The starting design is an 80-residue helical minibinder, modelled against a DUF309 domain-containing protein from Deinococcaceae.

Target sequence: MPENFGEALRAGARLFGRGEWWEAHEAWEGPWQRASGEERHFLQALILLAAALHKRWHHGSLTHRNFEKAGRYLDRLPPEYAGVDLRRLRAEVWEALHDPALRPQITPHASAPPPGQGATGVD

Starting design: SSEEEAEKLAQDKKNDAIADAALARAKVIIEFFAEQGASEEEMEELKEFLRGALSEIIKKYKLNDFDLHIELEGEVKEAQ

Predicted starting complex, target first:
């Protein structure tokens, strides 16, 4: 398992982009447990977005509880965080909740460092 | 069918209500003990107890919300 924020973000992002949403949330859960502030809100939002897509397509859920909850965390963040365009991601996930062929992508900018500070749990 | 879809939607709304009710009760409990000055250790014990209770609710109602543990922990951290 990747042990730092940046590696965990990218590992979960690759899984998420392939539609492996259960696995993506597993990649982010450890860093989320160690995170605080905006970093925690960011990871919580990512986990909830993955949960929304998983419930929709693997369990046929017709409500959007997790997506709406993710939105509450995203509303507390700047429009870009950790190199990820959150407005675009939120819009893409909403579209994917209505189209099983869509695979929203999480593509952190290569040069953007993790905001705040290094995650402390696995350094 | 349209009837099957309506039944699924109604069930999904019910499951969502169960999840929200469980979290709301957990939040009340967390806030109560935080207000009473529970120690960090006591809050951790409470979190583990509530995590176990949520796991039983998830199993009983076959909820497909793998995020409920994460929502609970978020509420605990917000209360602190």
């Amino acid at each position: 398992m990747p042990e730092n924020f940046g590696e965990a973000l990218r590992a979960g992002a690759r899984l998420f982009g392939r539609g492996e949403w259960w696995e993506a949330h597993e990649a982010w859960e450890g860093p989320w447990q160690r995170a605080s502030g905006e970093e925690r809100h960011f990871l919580q939002a990512l986990i909830l977005l993955a949960a929304a897509l998983h419930k929709r397509w693997h369990h046929g859920s017709l409500t959007h509880r997790n997506f709406e909850k993710a939105g509450r965390y995203l509303d507390r963040l700047p429009p870009e965080y950790a190199g990820v365009d959150l407005r675009r991601l939120r819009a893409e996930v909403w579209e994917a909740l209505h189209d099983p062929a869509l695979r929203p992508q999480i593509t952190p900018h290569a040069s953007a460092p993790p905001p705040g500070q290094g995650a402390t749990g696995v350094d | 069918s349209s009837e099957e879809e309506a039944e699924k939607l109604a069930q999904d709304k019910k499951n969502d209500a169960i999840a929200d009710a469980a979290l709301a009760r957990a939040k009340v409990i967390i806030e109560f003990f935080a207000e009473q000055g529970a120690s960090e250790e006591e809050m951790e014990e409470l979190k583990e107890f509530l995590r176990g209770a949520l796991s039983e609710i998830i199993k009983k109602y076959k909820l497909n919300d793998f995020d409920l543990h994460i929502e609970l922990e978020g509420e605990v951290k917000e209360a602190q």

The binder meets the target with helix 1, helix 3 and the loop leading into helix 3. On helix 1, K8, L9 and D12 lie along the target's G60 to T63 loop. The binder's acidic D16, D20, D67 and E71 form salt bridges with a basic patch made of target K55, R65 and K69. Binder F66 nestles among target W22, H25, A51 and H54, while binder I70 and E73 rest against target W32. All structures and outcomes here are predictions, with no experimental measurements behind them.

Each mutant is made from the running best, which at first is the starting design.

What happens when N64D puts an acid in the binder's loop?

Result: Predicted affinity is about the same, and the mutation is not kept. Asparagine and aspartate both lie against target K55. The new charge forms no salt bridge, despite its oppositely charged neighbour.

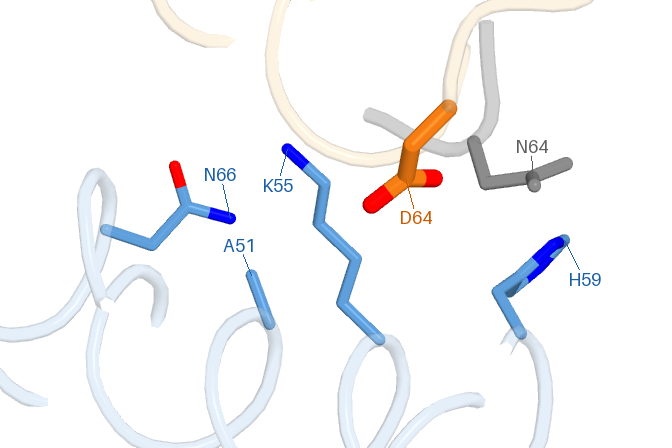
Binder N64D, with the old side chain in gray, the new one in orange, and target A51, K55, H59 and N66 in blue. In every panel, a dashed line is a polar contact in that particular model; the discussion ignores those that don't recur across predictions.

How does the design respond to A19S, which adds a hydroxyl on helix 1?

Result: This is expected to reduce affinity, so alanine stays. Either side chain only grazes target R65, but in the mutant, binder D20 stops packing against that arginine. This loss, or serine's weaker preference for helices, may be responsible.

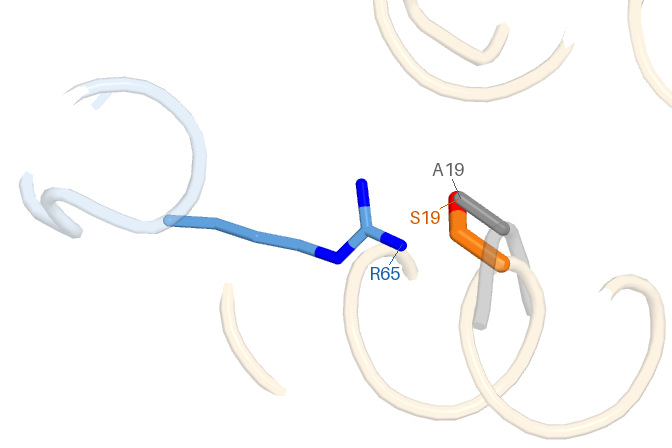
Binder A19S beside target R65.

What does E71L do, trading an acid on helix 3 for a hydrophobic side chain?

Result: A large reduction in affinity is expected. Glutamate forms salt bridges with target R65 and K69, whereas leucine hardly reaches K69. Contacts shift elsewhere too, including a new salt bridge from binder D67 to target K55, but apparently cannot make up for the lost charge pairing.

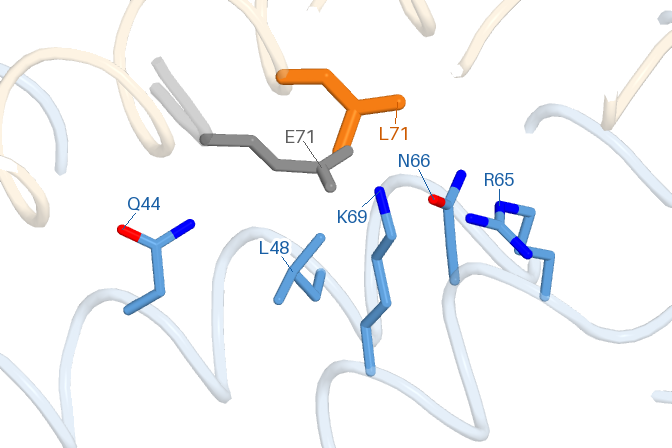
Binder E71L with target Q44, L48, R65, N66 and K69.

And if D12M places methionine on helix 1?

Result: The mutation is expected to reduce affinity sharply. Aspartate fits against target S61 and T63 and hydrogen bonds to the backbone of target L62. The mutant cannot be placed reliably on the target, suggesting that this short polar side chain helps position the helix.

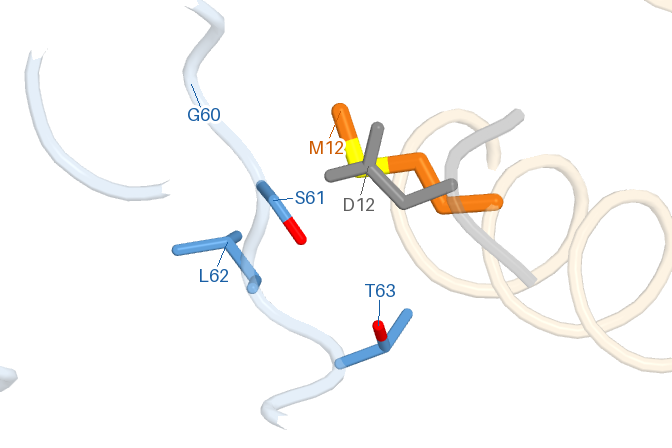
Binder D12M at the target loop of G60, S61, L62 and T63.

What comes of adding a methyl group to helix 3 with G74A?

Result: It is expected to enhance affinity, and this mutant becomes the running best. Glycine just brushes target W32, while alanine also comes within light reach of target R40, Q44 and Y73. It may fill a little space and steady the helix, since alanine favors helical structure much more than glycine does.

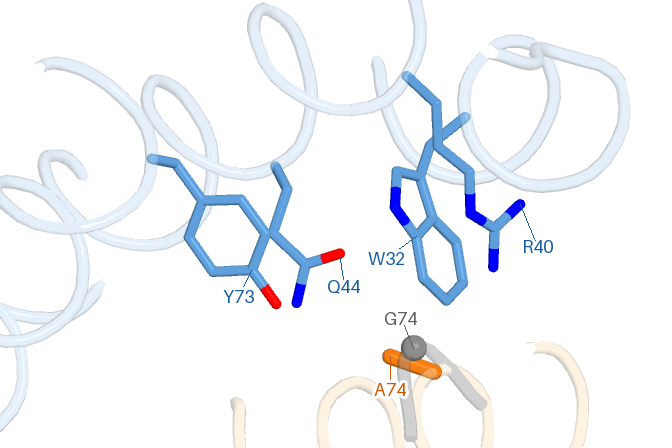
Binder G74A among target W32, R40, Q44 and Y73.

With A74 in place, how does D16E fare, lengthening an acid on helix 1?

Result: Predicted affinity falls steeply. Aspartate pairs with target K55, hydrogen bonds to target T63 and leans on target R65. With glutamate, no dependable binding arrangement emerges. The charge is unchanged, so side-chain geometry probably matters here.

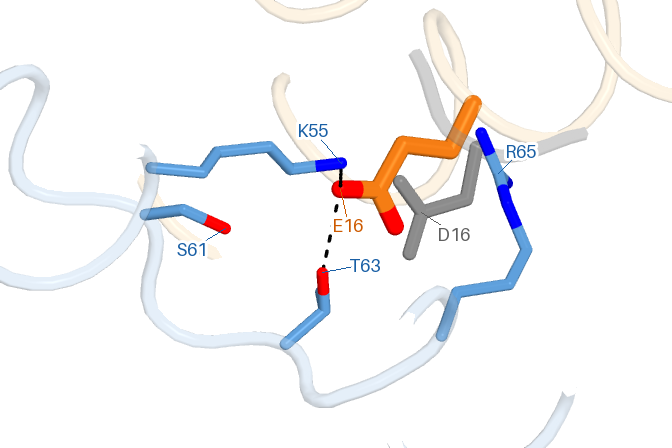
Binder D16E with target K55, S61, T63 and R65.

What follows when K13N replaces a lysine on helix 1 with a neutral amide?

Result: Enhanced affinity is expected, and K13N joins G74A in the running best. Both side chains merely skim target T63, so the contacts do not explain the gain. One possibility is that shedding a positive charge eases the approach to the target's basic patch.

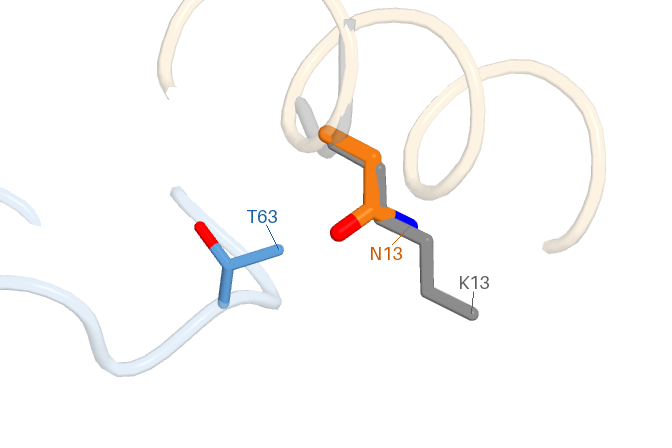
Binder K13N beside target T63.

How about D67V, which swaps an acid for a small hydrophobe at the start of helix 3?

Result: The swap is expected to enhance affinity and is carried forward. In the design it is made from, aspartate sits against target L48 and A51, with a salt bridge to target R65 and a hydrogen bond to target N66. Valine keeps only the packing with L48 and A51, and binder I70 loses its contact with target I47. Those nonpolar neighbours plausibly suit valine, because taking a carboxylate out of water can cost more than its polar bonds repay.

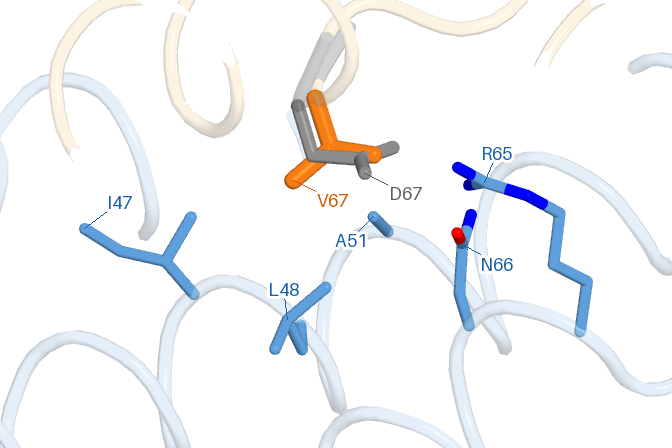
Binder D67V with target I47, L48, A51, R65 and N66.

The running best now carries K13N/D67V/G74A. What if E31D shortens an acid on its helix 1?

Result: Affinity is expected to stay much as it is, and E31 is retained. Neither acid makes a lasting contact with the target, which is consistent with the lack of effect.

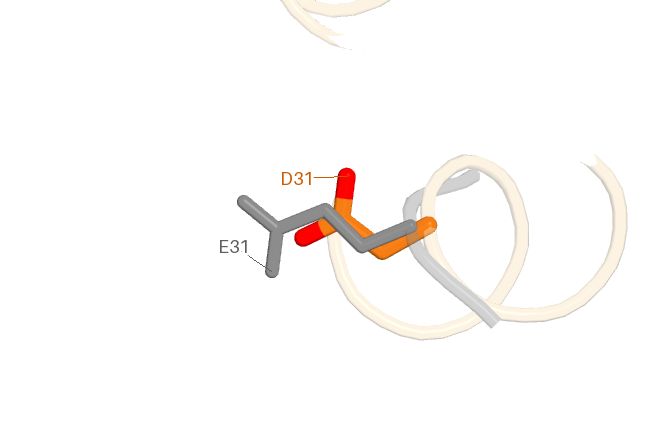
Binder E31D, with no target residue near enough to draw.

What is the effect of L63Y, which brings an aromatic ring into the binder's loop?

Result: It is expected to reduce affinity greatly. Leucine lightly touches target K55, whereas tyrosine hydrogen bonds to target K69. Other hydrogen bonds appear too, but binder D12, N64 and D65 lose their packing against target T63, H59 and K55, respectively. The new bonds seem to come at the price of a poorer overall fit.

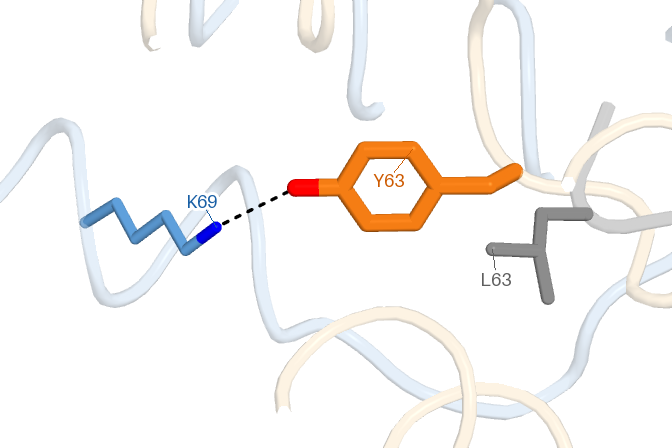
Binder L63Y beside target K69.

Where does L9P, on helix 1, leave the design?

Result: Predicted affinity is far lower. Leucine rests against target L62, and the proline mutant finds no convincing position on the target. Proline lacks both leucine's reach and the backbone NH needed for helical hydrogen bonding, so it probably disturbs contact and helix together.

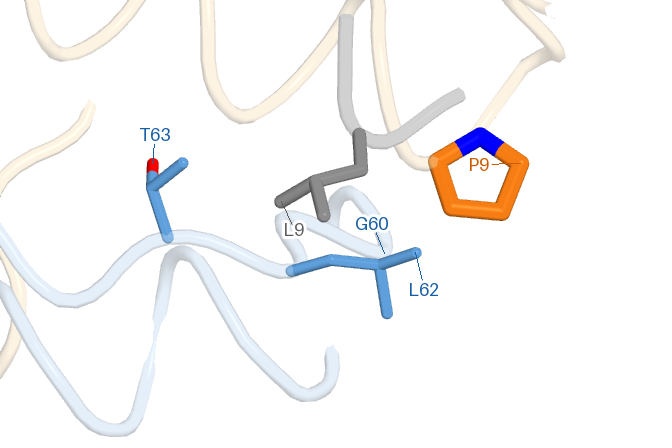
Binder L9P, laid onto the earlier design's pose, with target G60, L62 and T63.

How does a larger hydrophobe on helix 1, L23F, compare?

Result: A marked reduction in affinity is expected. Leucine sits at the fringe of target R65 and K69, and phenylalanine holds no consistent contact at all. Although binder H69 gains a hydrogen bond to target E29, binder D12, D20 and D65 all lose packing. The ring may act indirectly, by changing how the binder sits.

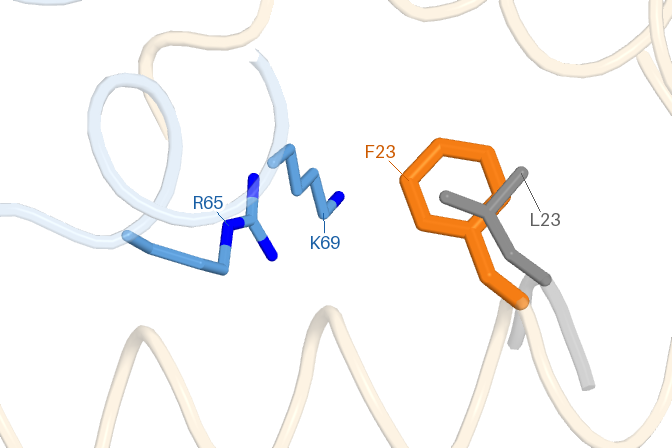
Binder L23F with target R65 and K69.

Back at binder position 16, what does D16P bring?

Result: This mutation is expected to reduce affinity severely. Proline cannot supply aspartate's salt bridge to target K55 or its hydrogen bond to target T63, and the mutant's placement is uncertain. Helix strain may contribute, though the earlier glutamate result points to a need for aspartate itself.

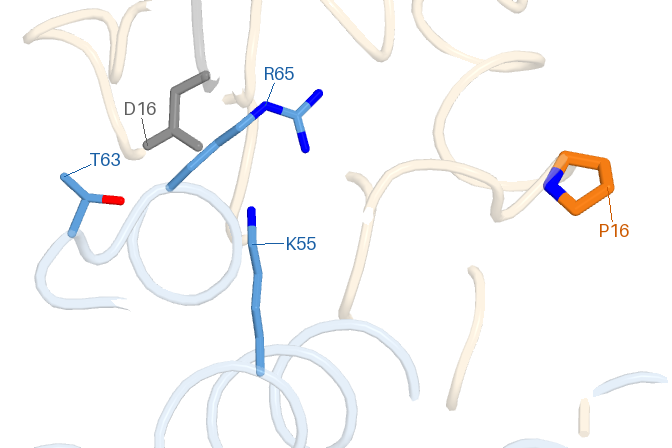
Binder D16P, overlaid on the earlier design's pose, with target K55, T63 and R65.

What about I70P, within helix 3?

Result: Affinity is expected to drop substantially. Isoleucine lies against target E29 and W32, but the mutant yields no trustworthy bound structure. Proline likely sacrifices that packing and distorts the helix that also presents binder V67 and E71.

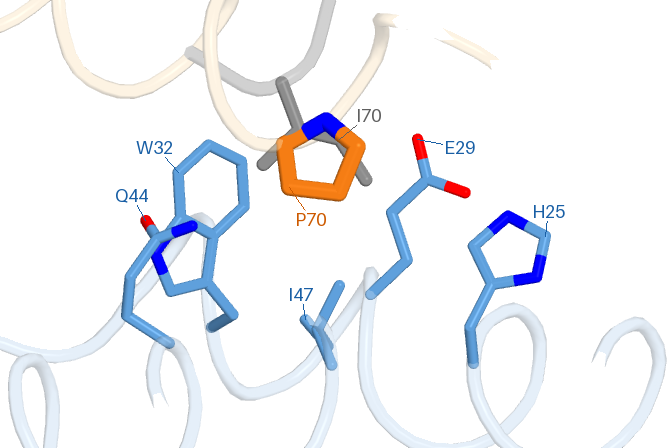
Binder I70P with target H25, E29, W32, Q44 and I47.

What happens when I57V trims a side chain on helix 2?

Result: Little change in affinity is predicted, and the running best stands. Neither isoleucine nor valine engages the target steadily, and the binder appears to tolerate the smaller residue.

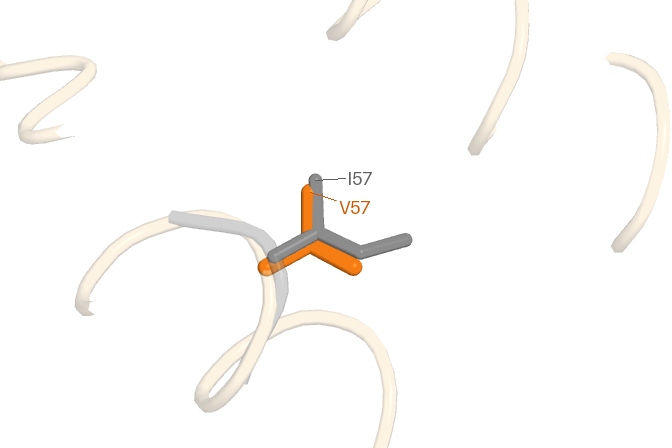
Binder I57V, with no target residue close enough to show.

How does D16E behave now that N13 and V67 are also present?

Result: Once more it is expected to reduce affinity sharply. This time the mutant can be placed. Glutamate keeps aspartate's bonds to target K55 and T63, and even adds a salt bridge to target R65 and packing against T63. These contacts do not account for the loss. Perhaps the longer, more flexible side chain costs more to hold in position.

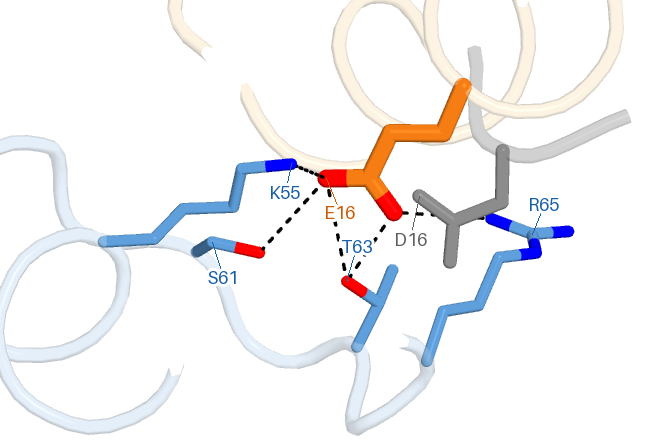
Binder D16E among target K55, S61, T63 and R65.

What if N64L makes that position in the binder's loop hydrophobic?

Result: Expected affinity is essentially unchanged, so N64 stays. In the running best, asparagine rests on target H59, and leucine does the same. Taken with N64D, this suggests that the position is fairly indifferent to side-chain chemistry.

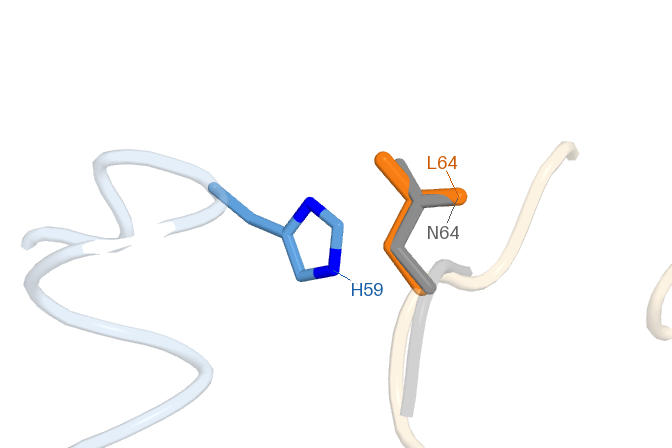
Binder N64L beside target H59.

And what does L68Q do, putting a polar amide on helix 3?

Result: It is expected to reduce affinity by a wide margin. Both residues scarcely touch target R65, and binder K8 gains a hydrogen bond to the backbone of target G60, so the interface offers no clear explanation. Leucine may instead be supporting the binder's own fold.

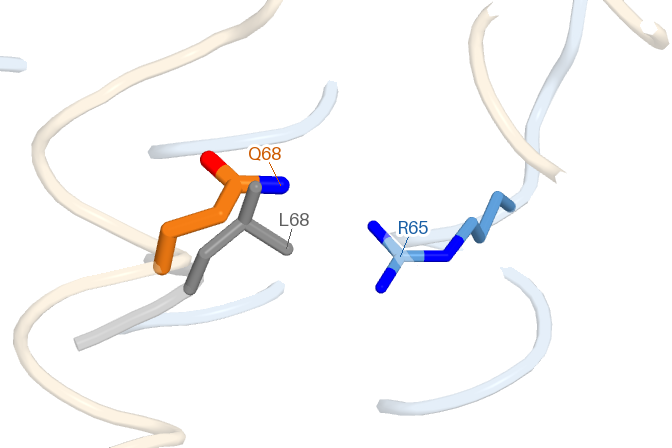
Binder L68Q beside target R65.

The best design overall is K13N/D67V/G74A. Together these mutations are expected to enhance affinity greatly over the starting design, and the interface is modelled with confidence.

Final design: SSEEEAEKLAQDNKNDAIADAALARAKVIIEFFAEQGASEEEMEELKEFLRGALSEIIKKYKLNDFVLHIELEAEVKEAQ

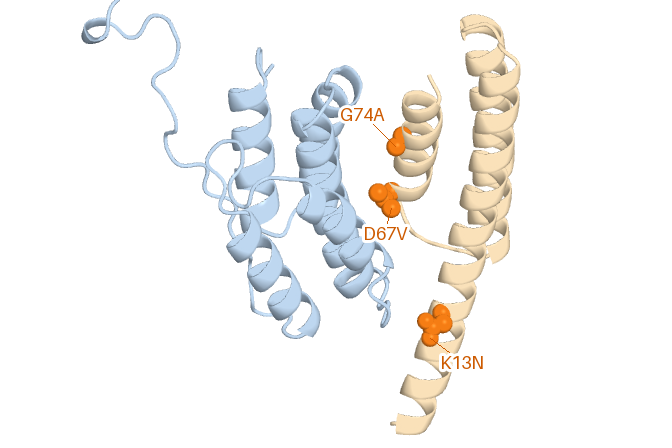
The whole final complex, with the target in pale blue, the binder in pale orange and the side chains that differ from the start as orange spheres.

What, then, does this target want from a binder? The predictions favor well-placed acids facing its basic patch of K55, R65 and K69, in particular aspartate at binder position 16 and glutamate at 71. Binder D20 and D65 also form salt bridges there in the final model, though neither is tested by mutation. Along the target's G60 to T63 loop, the favored binder keeps D12 for its hydrogen bond to the backbone and L9 for packing, and has asparagine in place of lysine at 13.

On helix 3, the predictions favor nonpolar side chains at several positions: valine at 67 against target L48 and A51, isoleucine at 70 against target W32, and alanine over glycine at 74. Binder F66, also untested, remains seated among target W22, H25, A51 and H54. Binder positions 31, 57 and 64 accept the substitutions tried without a predicted gain.

The predictions argue against proline in the contacting helices, hydrophobic replacements for binder D12 or E71, and even a modest lengthening of binder D16. They also disfavor the aromatic residues tried at binder positions 23 and 63 and the polar ones tried at 19 and 68, although the original residues there hardly meet the target. An added salt bridge or hydrogen bond does not by itself raise predicted affinity, which appears to depend on how well the whole side chain suits its surroundings.